Side-chain replacements in an antibody Fv modeled against dephospho-CoA kinase

The starting design is an antibody Fv modeled with both variable domains resting on dephospho-CoA kinase from Bacteroidales. All structures are computed, and every statement about binding is a prediction drawn from them rather than a measurement.

Target sequence: MQPLRPIAWNIYWNRNTDDFMEIIGVTGGIGSGKSVVCRFLRILGYSVYDSDERAKVLMDSSASIKSALVAEFGADVCIDGVWDRRRLAEIVFADAMALNRLNAIVHPAVKSDFKEWCERRQGERAVFIESAILIEAGFSDVVDTIWLVTASEEIRVERIMSRNGCTRQEAMSRIHSQKSDAEKEKFASRIIHNSDKKPLIPQIFSALSVLS

Starting design: VH: DVQLQESGPSLVKPSQTLSLTCSVTGDSIKDHRWSWIRKFPGNRLEYMGYVNPRGNTAYNPSLKSRISITRDTSKNQYYLDLNSVTTEDTATYYCANMAQDYWGQGTLVTVSA VL: DIVLTQSPATLSVTPGNSVSLSCRASQSIYDNLHWYQQKSHESPRLLIKFADESMSGIPSRFSGSGSGTDFTLSINSVETEDFGMYFCQQTHRRPSTFGGGTKLEIK

Predicted starting complex, target first:
Amino acid sequence: MQPLRPIAWNIYWNRNTDDFMEIIGVTGGIGSGKSVVCRFLRILGYSVYDSDERAKVLMDSSASIKSALVAEFGADVCIDGVWDRRRLAEIVFADAMALNRLNAIVHPAVKSDFKEWCERRQGERAVFIESAILIEAGFSDVVDTIWLVTASEEIRVERIMSRNGCTRQEAMSRIHSQKSDAEKEKFASRIIHNSDKKPLIPQIFSALSVLS
Amino acid sequence: DVQLQESGPSLVKPSQTLSLTCSVTGDSIKDHRWSWIRKFPGNRLEYMGYVNPRGNTAYNPSLKSRISITRDTSKNQYYLDLNSVTTEDTATYYCANMAQDYWGQGTLVTVSA
Amino acid sequence: DIVLTQSPATLSVTPGNSVSLSCRASQSIYDNLHWYQQKSHESPRLLIKFADESMSGIPSRFSGSGSGTDFTLSINSVETEDFGMYFCQQTHRRPSTFGGGTKLEIK
């Protein structure tokens, strides 16, 4: 016999949320075309939270983030309230553990900012968060579903080479430094294939159709 | 390897609450959507509902007043409670992560006086 | 609720022959249609997601097609291990619903 759970407890604890605003995470690795999908969503009139842009804004405006990063990396990263972005970039480029420490300070602030952003948009059918590191940053618990934007490795390599002017080997190295699409697919409710074989826009409309 | 296992009573009397547990090993439940599906005699499948990473639930409207799906991430388990059962609730019950195609083996629950 | 009508209800086939299973939706569901196989005493197994995307490890003799309201699961050169129930599922509108199934049987 299992331990009894109070009947009143499950009524109060387990709310029916069928009418809730859908919060959709849009993620994808380098060269996948995530930003194209999100630009199209904005054209359609949906609210899209750009996590990278907001992280930058929060670092500029938050005294608590500044204090924490100065305590972590030294006073020379922020002089008179102004970031030395080159210095900060040098620190995190040289040391992967330094990047982890920076993210441990910044990501919780972004998560809180996103939750407040969502609260201001209650009543919208759906809102989106754009993040290349949605899963890695532990943001899967602030979204209801995840859309993974993928492209074949060959297409991603081609895009990275064209955009960055790098060799094929350099492009492959950057792709392989991220979680694979197979690892990310485990979290995704929908995969949007950004390849030559499937047109992108019909897939976006099909994914959106579940909202109406 | 991810494994799901249903547990609970195989016989429930009418008007009682059917309570099932899904135990998950090999992955954490906190980051995924977890569903309950049932199969009636005669091979009819019914999607019952889910709980997602935010703790939000969605239930089949035919069950909405009777169903509750909850989870306990510290035990890596999620649960089905179905109130006021009748003989029409006799079915094989499955827990599943449908996106990854992980299913429990199914448990037959008979509702009989 | 969106009704999925599967036909035929039963399909008898000699191994080596090819078959097609039909699923028709009561309204357009775009590509939000998935195909499952369920053999006796087993859990369902997802074969095809989003109308035509084969799951990893599914034999190439299985393929899906269609969009809108009319969907087909094709099995080329049926093998004895393929016998069992086949269900379609829509995820376009809540609640998600299943078709009534097609039983694929020998002979």

Numbering is sequential along each chain; residues without a VH or VL prefix are the target's. In CDR-H2, VH Asn52, Arg54 and Asn56 converge on Asp144, while CDR-H1 lies against Lys186 and Phe187. The VL loops meet Arg190, Lys198 and the helix bearing Ser206 and Ser209. Each mutant is built on the best design so far, the incumbent.

Compared with the incumbent, the mutant carrying VH R54F + VH A58R shows a large predicted loss of affinity. VH Arg54 ordinarily forms a salt bridge with Asp144 and lies along Ile23, Val142 and Val143, whereas VH Ala58 only grazes Asp18. Phenylalanine cannot supply that charge, but the mutant cannot be placed reliably, so the cause is uncertain.

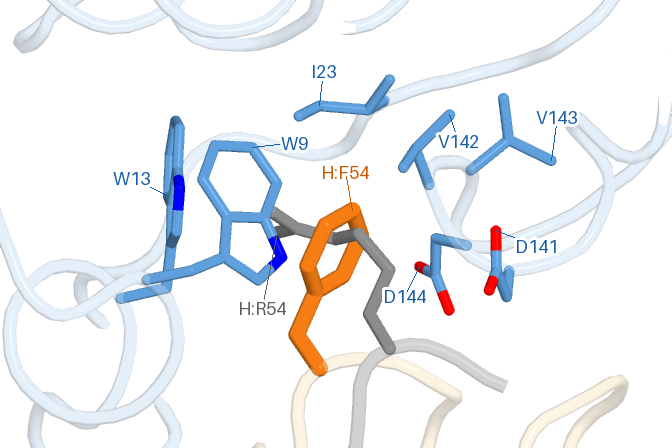
VH R54F near Ile23, Val142 and Asp144, with the old side chain gray, the new one orange and target residues blue. Throughout, dashed lines are the polar contacts of just the one model drawn; the text follows the consensus of the predictions, so the two can differ.

For VH T57L + VL F50D, predicted binding is much weaker than the incumbent's. VH Leu57 lacks the threonine's hydrogen bond to the Arg15 backbone. VL Asp50 replaces an aromatic contact with Arg190 by a salt bridge, and VL Arg93 loses contacts with Ser209 and Ser212. The new charge pair apparently cannot compensate.

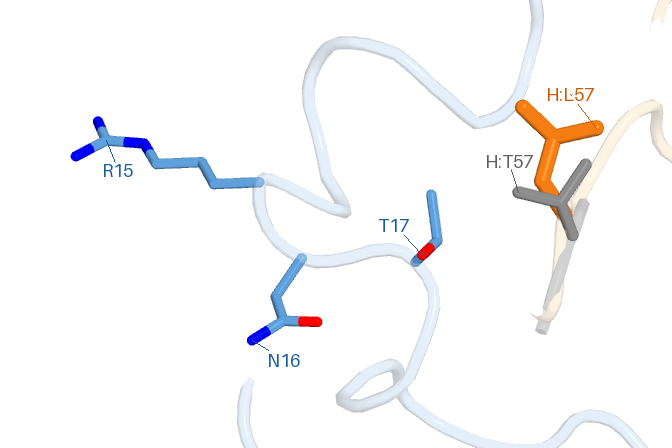
VH T57L near Arg15, Asn16 and Thr17.

When introduced together, VH D31G + VL R94S have little predicted effect on binding. VH Gly31 gives up a hydrogen bond to Ser140 and close contact with Phe187, while VH Arg54 gains contact with Phe20. VL Ser94 loses a salt bridge to Glu22 but also removes a positive charge near Arg125, effects that may cancel.

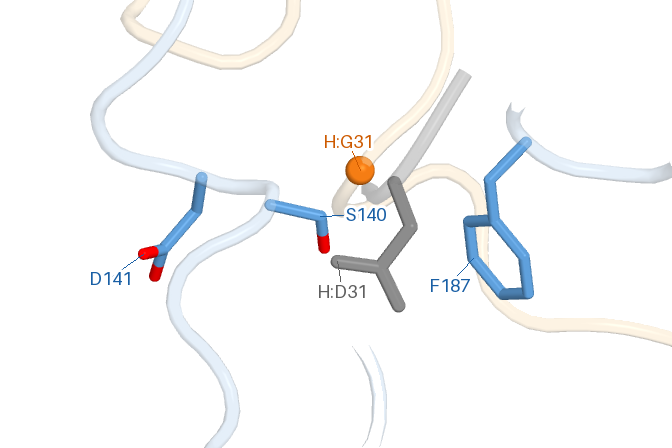
VH D31G near Ser140, Asp141 and Phe187.

The predicted affinity conferred by VH Y59T + VL R94Q roughly equals the incumbent's. VH Tyr59's contact with Asn16 and backbone hydrogen bond to Asp18 disappear, and VL Gln94 meets Trp13 instead of Glu22. The Fv shifts and VL Asp31 loses its bond to Ser206, making individual effects hard to separate.

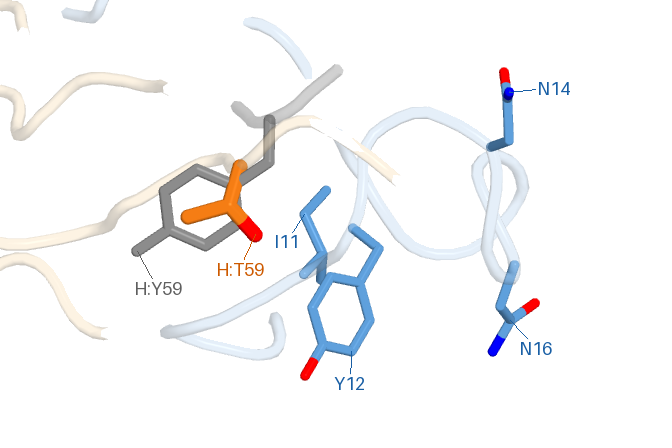
VH Y59T near Tyr12, Asn14 and Asn16.

The VH D31H + VH A99D mutant is predicted to be a better binder than the incumbent. VH His31 preserves the Ser140 hydrogen bond and the Phe187 contact, which an imidazole ring should suit. VH Asp99 reaches Ser189, where alanine only brushed Ala188, and VH Gln100 gains a hydrogen bond to the Ala188 backbone. Either replacement could be responsible, and both are carried forward.

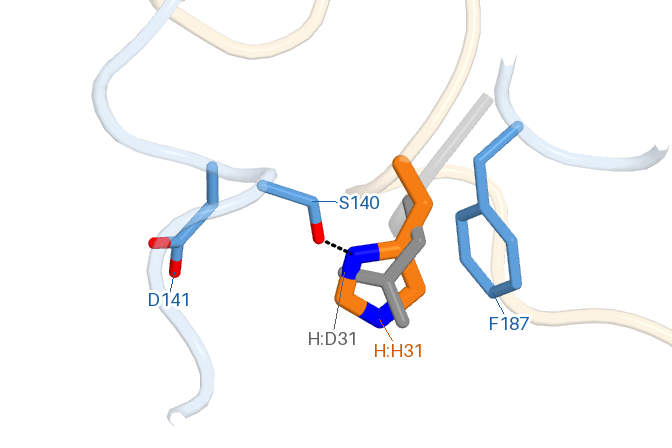
VH D31H near Ser140, Asp141 and Phe187.

The modeled complex suggests that VH Y50N + VL R94Q loosen binding. VH Asn50 loses the tyrosine's faint contact with Phe20, VL Gln94 loses the Glu22 salt bridge, and VH Asn52 no longer hydrogen-bonds to Asp144. Since VL R94Q was tolerated in another pairing, VH Tyr50 may help position CDR-H2.

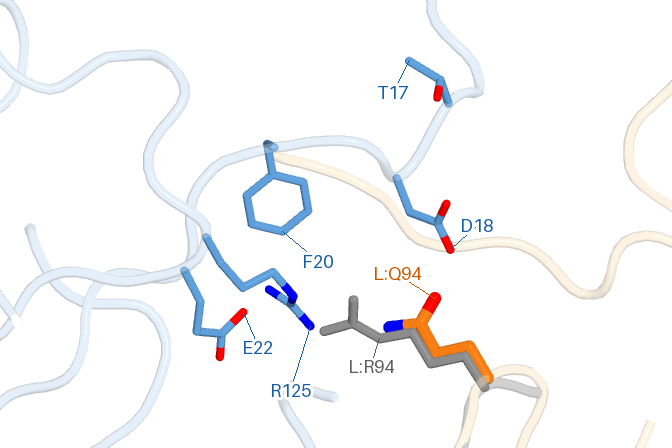
VL R94Q near Asp18, Glu22 and Arg125.

Relative to the incumbent, the mutant carrying VH A58V + VL Y30R shows a predicted gain in affinity. VH Val58 makes a hydrophobic contact with Phe20 that alanine lacked. VL Arg30 lies along Phe205 and Ser206, where tyrosine covered Ser206 and Ser209. VL Asn32, Glu53 and His92 gain hydrogen bonds to Ser206, His193 and Ser209, respectively, although VH Gln100 releases Ala188. Both domains may thus seat more closely, and this mutant becomes the incumbent.

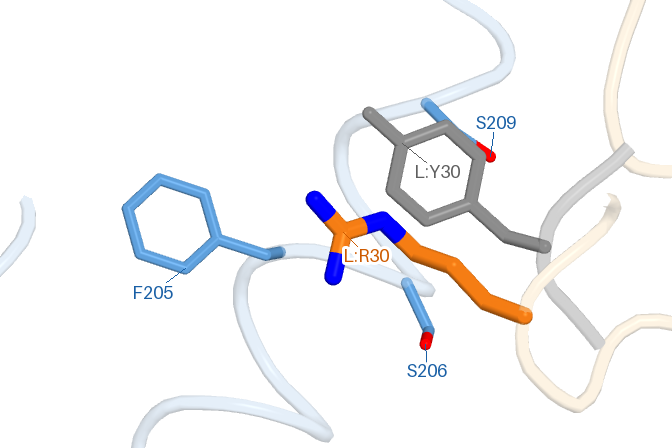
VL Y30R near Phe205, Ser206 and Ser209.

With VH R54H + VH V58I, predicted binding is far weaker than the incumbent's. VH Ile58 still contacts Phe20. VH His54 hydrogen-bonds to Asp144 and the Val142 backbone and meets Trp9 and Trp13, but lacks the arginine's salt bridge and its bond to the Met21 backbone. CDR-H1 also loses contacts with Lys186 and Phe187, suggesting a wider disturbance.

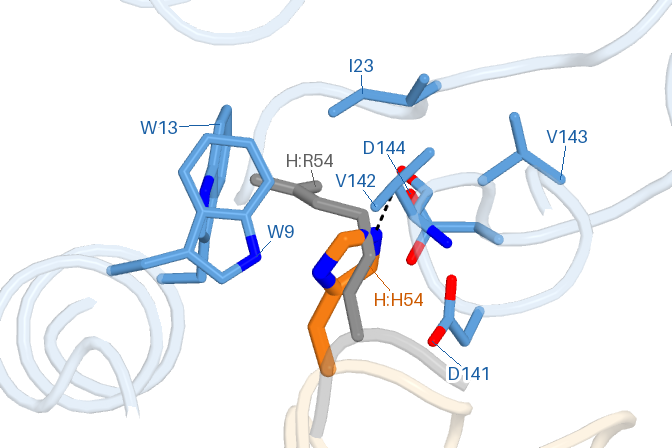
VH R54H near Trp9, Trp13, Val142 and Asp144.

Introducing VH P53I + VL D52G leaves predicted binding about the same. VH Ile53 reaches Ile146, whereas proline only skimmed the loop around Asp144. VL Gly52 forfeits a salt bridge to Lys198, and VH Arg33 leaves Thr145. The hydrophobic gain may offset these losses, or the bridge may be dispensable because VL Glu53 also pairs with Lys198.

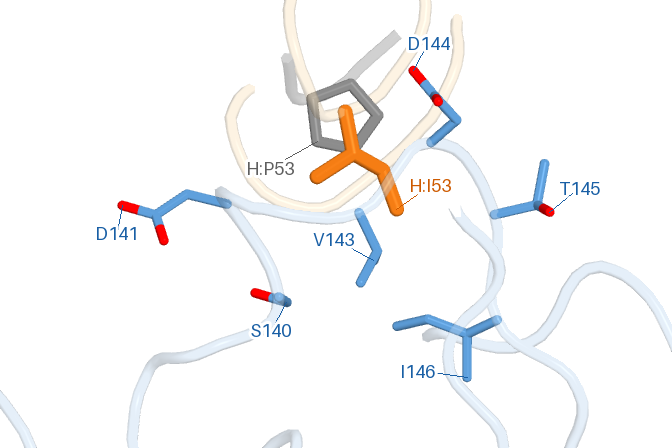
VH P53I near Asp144, Thr145 and Ile146.

The predicted affinity of VH R54H + VH Y59F trails the incumbent's by a wide margin. VH Phe59 sheds only marginal contacts around Asn16. VH His54 again trades the Asp144 salt bridge for hydrogen bonding, and the same CDR-H1 contacts vanish. This recurrence with a different partner implicates the histidine, which is shorter than arginine and mostly uncharged.

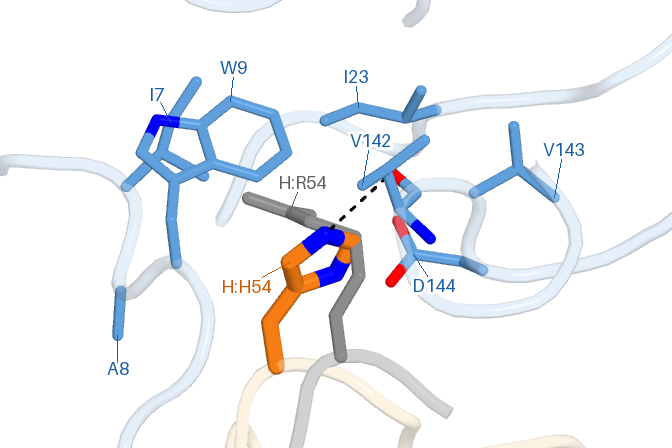
VH R54H near Trp9, Val142, Val143 and Asp144.

The VH R54G + VL R30S mutant is predicted to be a worse binder than the incumbent. VH Gly54 makes just a main-chain hydrogen bond with Val143, and VL Ser30 leaves Phe205 and scarcely reaches Ser206. The penalty is milder than in mutants with a ring at VH 54, perhaps because glycine removes arginine's contacts without adding awkward bulk.

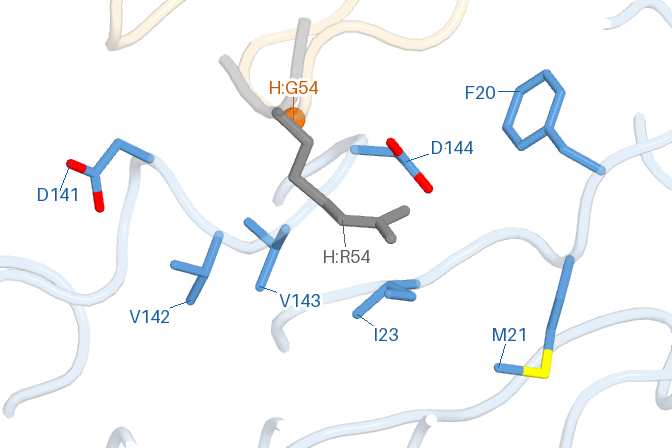
VH R54G near Ile23, Val143 and Asp144.

Modeling suggests that VH D99F + VL R30N loosen binding relative to the incumbent. VH Phe99 still touches Ser189, while VL Asn30 hydrogen-bonds to Ser206 and meets Ser209 but abandons Phe205. Elsewhere, VH Arg33, VH Asn56 and VL His92 lose interactions with Thr145, Asp144 and Val210, respectively. A short polar group at VL 30 seems a poor substitute for arginine's reach, though VH Phe99 may share the blame.

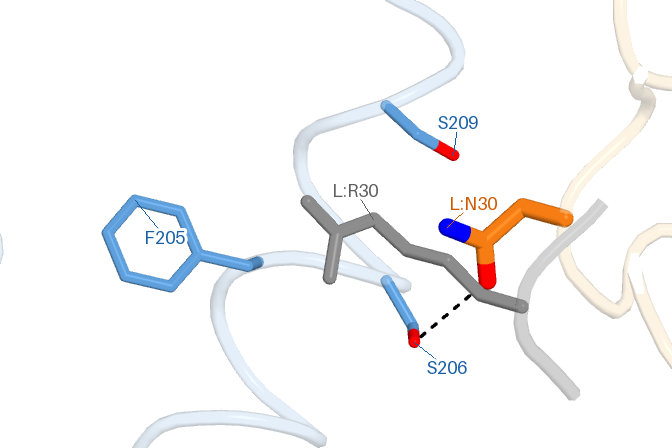
VL R30N near Phe205, Ser206 and Ser209.

Against the incumbent, the mutant carrying VL N32Q + VL K49F shows a large predicted loss of affinity. VL Asn32 normally hydrogen-bonds to Arg190, Ser209 and the Ser206 backbone, while framework VL Lys49 lightly touches Ile191. A longer amide could disrupt that network, but no dependable model of the complex emerges to test the idea.

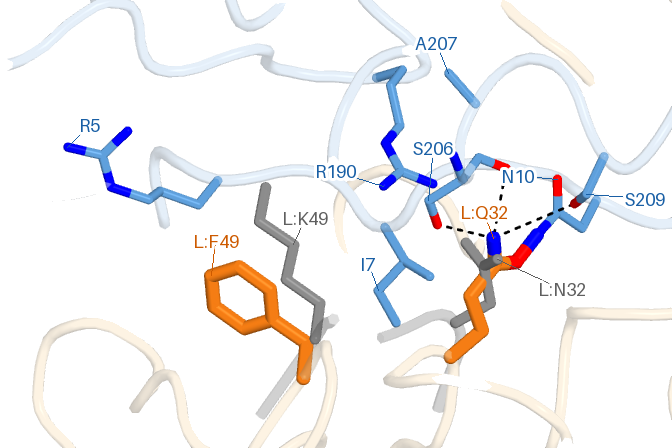
VL N32Q + VL K49F near Arg190, Ser206 and Ser209.

For VH D99E + VL T91A, predicted binding is weaker than the incumbent's. VH Glu99 keeps the Ser189 contact, VL Ala91 loses a slight contact with Val210, and VH Arg33 leaves Thr145. These small changes do not clearly explain the result.

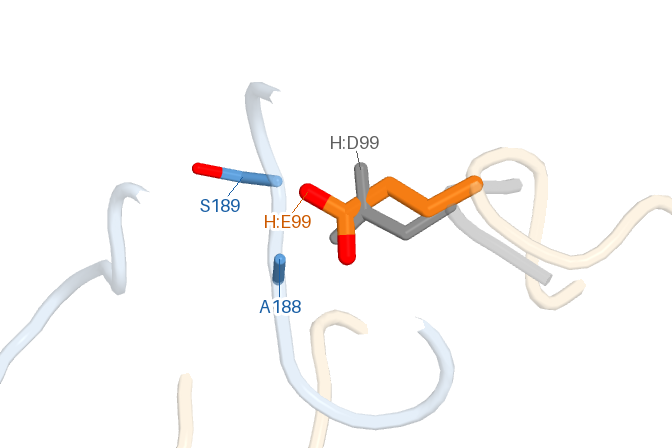
VH D99E near Ala188 and Ser189.

The best design overall carries VH D31H + VH A58V + VH A99D + VL Y30R. It is predicted to bind better than the starting design, and its interface is modeled with confidence.

Final design: VH: DVQLQESGPSLVKPSQTLSLTCSVTGDSIKHHRWSWIRKFPGNRLEYMGYVNPRGNTVYNPSLKSRISITRDTSKNQYYLDLNSVTTEDTATYYCANMDQDYWGQGTLVTVSA VL: DIVLTQSPATLSVTPGNSVSLSCRASQSIRDNLHWYQQKSHESPRLLIKFADESMSGIPSRFSGSGSGTDFTLSINSVETEDFGMYFCQQTHRRPSTFGGGTKLEIK

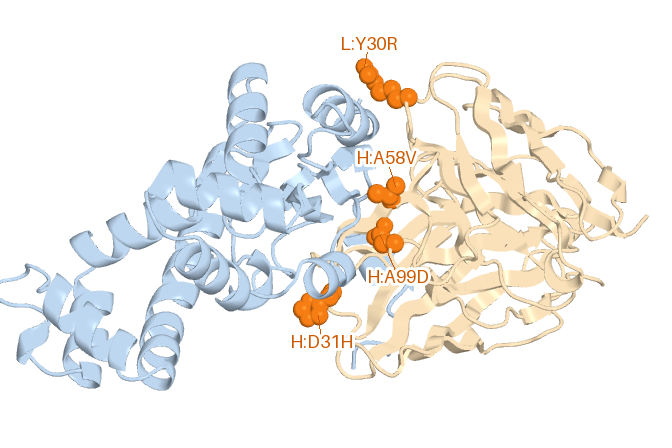
The whole final complex, with the target pale blue, the Fv pale orange and side chains that differ from the start as orange spheres.

The predictions favor a long, positively charged side chain at VH 54, where arginine spans Ile23, Val142 and Val143 and pairs with Asp144, supported by VH Asn52 and Asn56. They also favor a compact amide at VL 32 to link Arg190, Ser206 and Ser209. Around these sites, the preferred choices are histidine at VH 31 by Ser140 and Phe187, a small hydrophobe at VH 58 against Phe20, aspartate at VH 99 beside Ser189, and arginine at VL 30 reaching Phe205. Because every replacement was tested in a pair, each preference is an inference.

The models argue against rings or glycine at VH 54, short polar residues at VL 30, and larger residues than aspartate at VH 99. VH Tyr50, VH Thr57 and VL Phe50 are safer retained. The salt bridges from VL 52 and VL 94 appear more negotiable, and a new salt bridge or hydrogen bond is no assurance of better predicted binding when neighboring contacts are lost.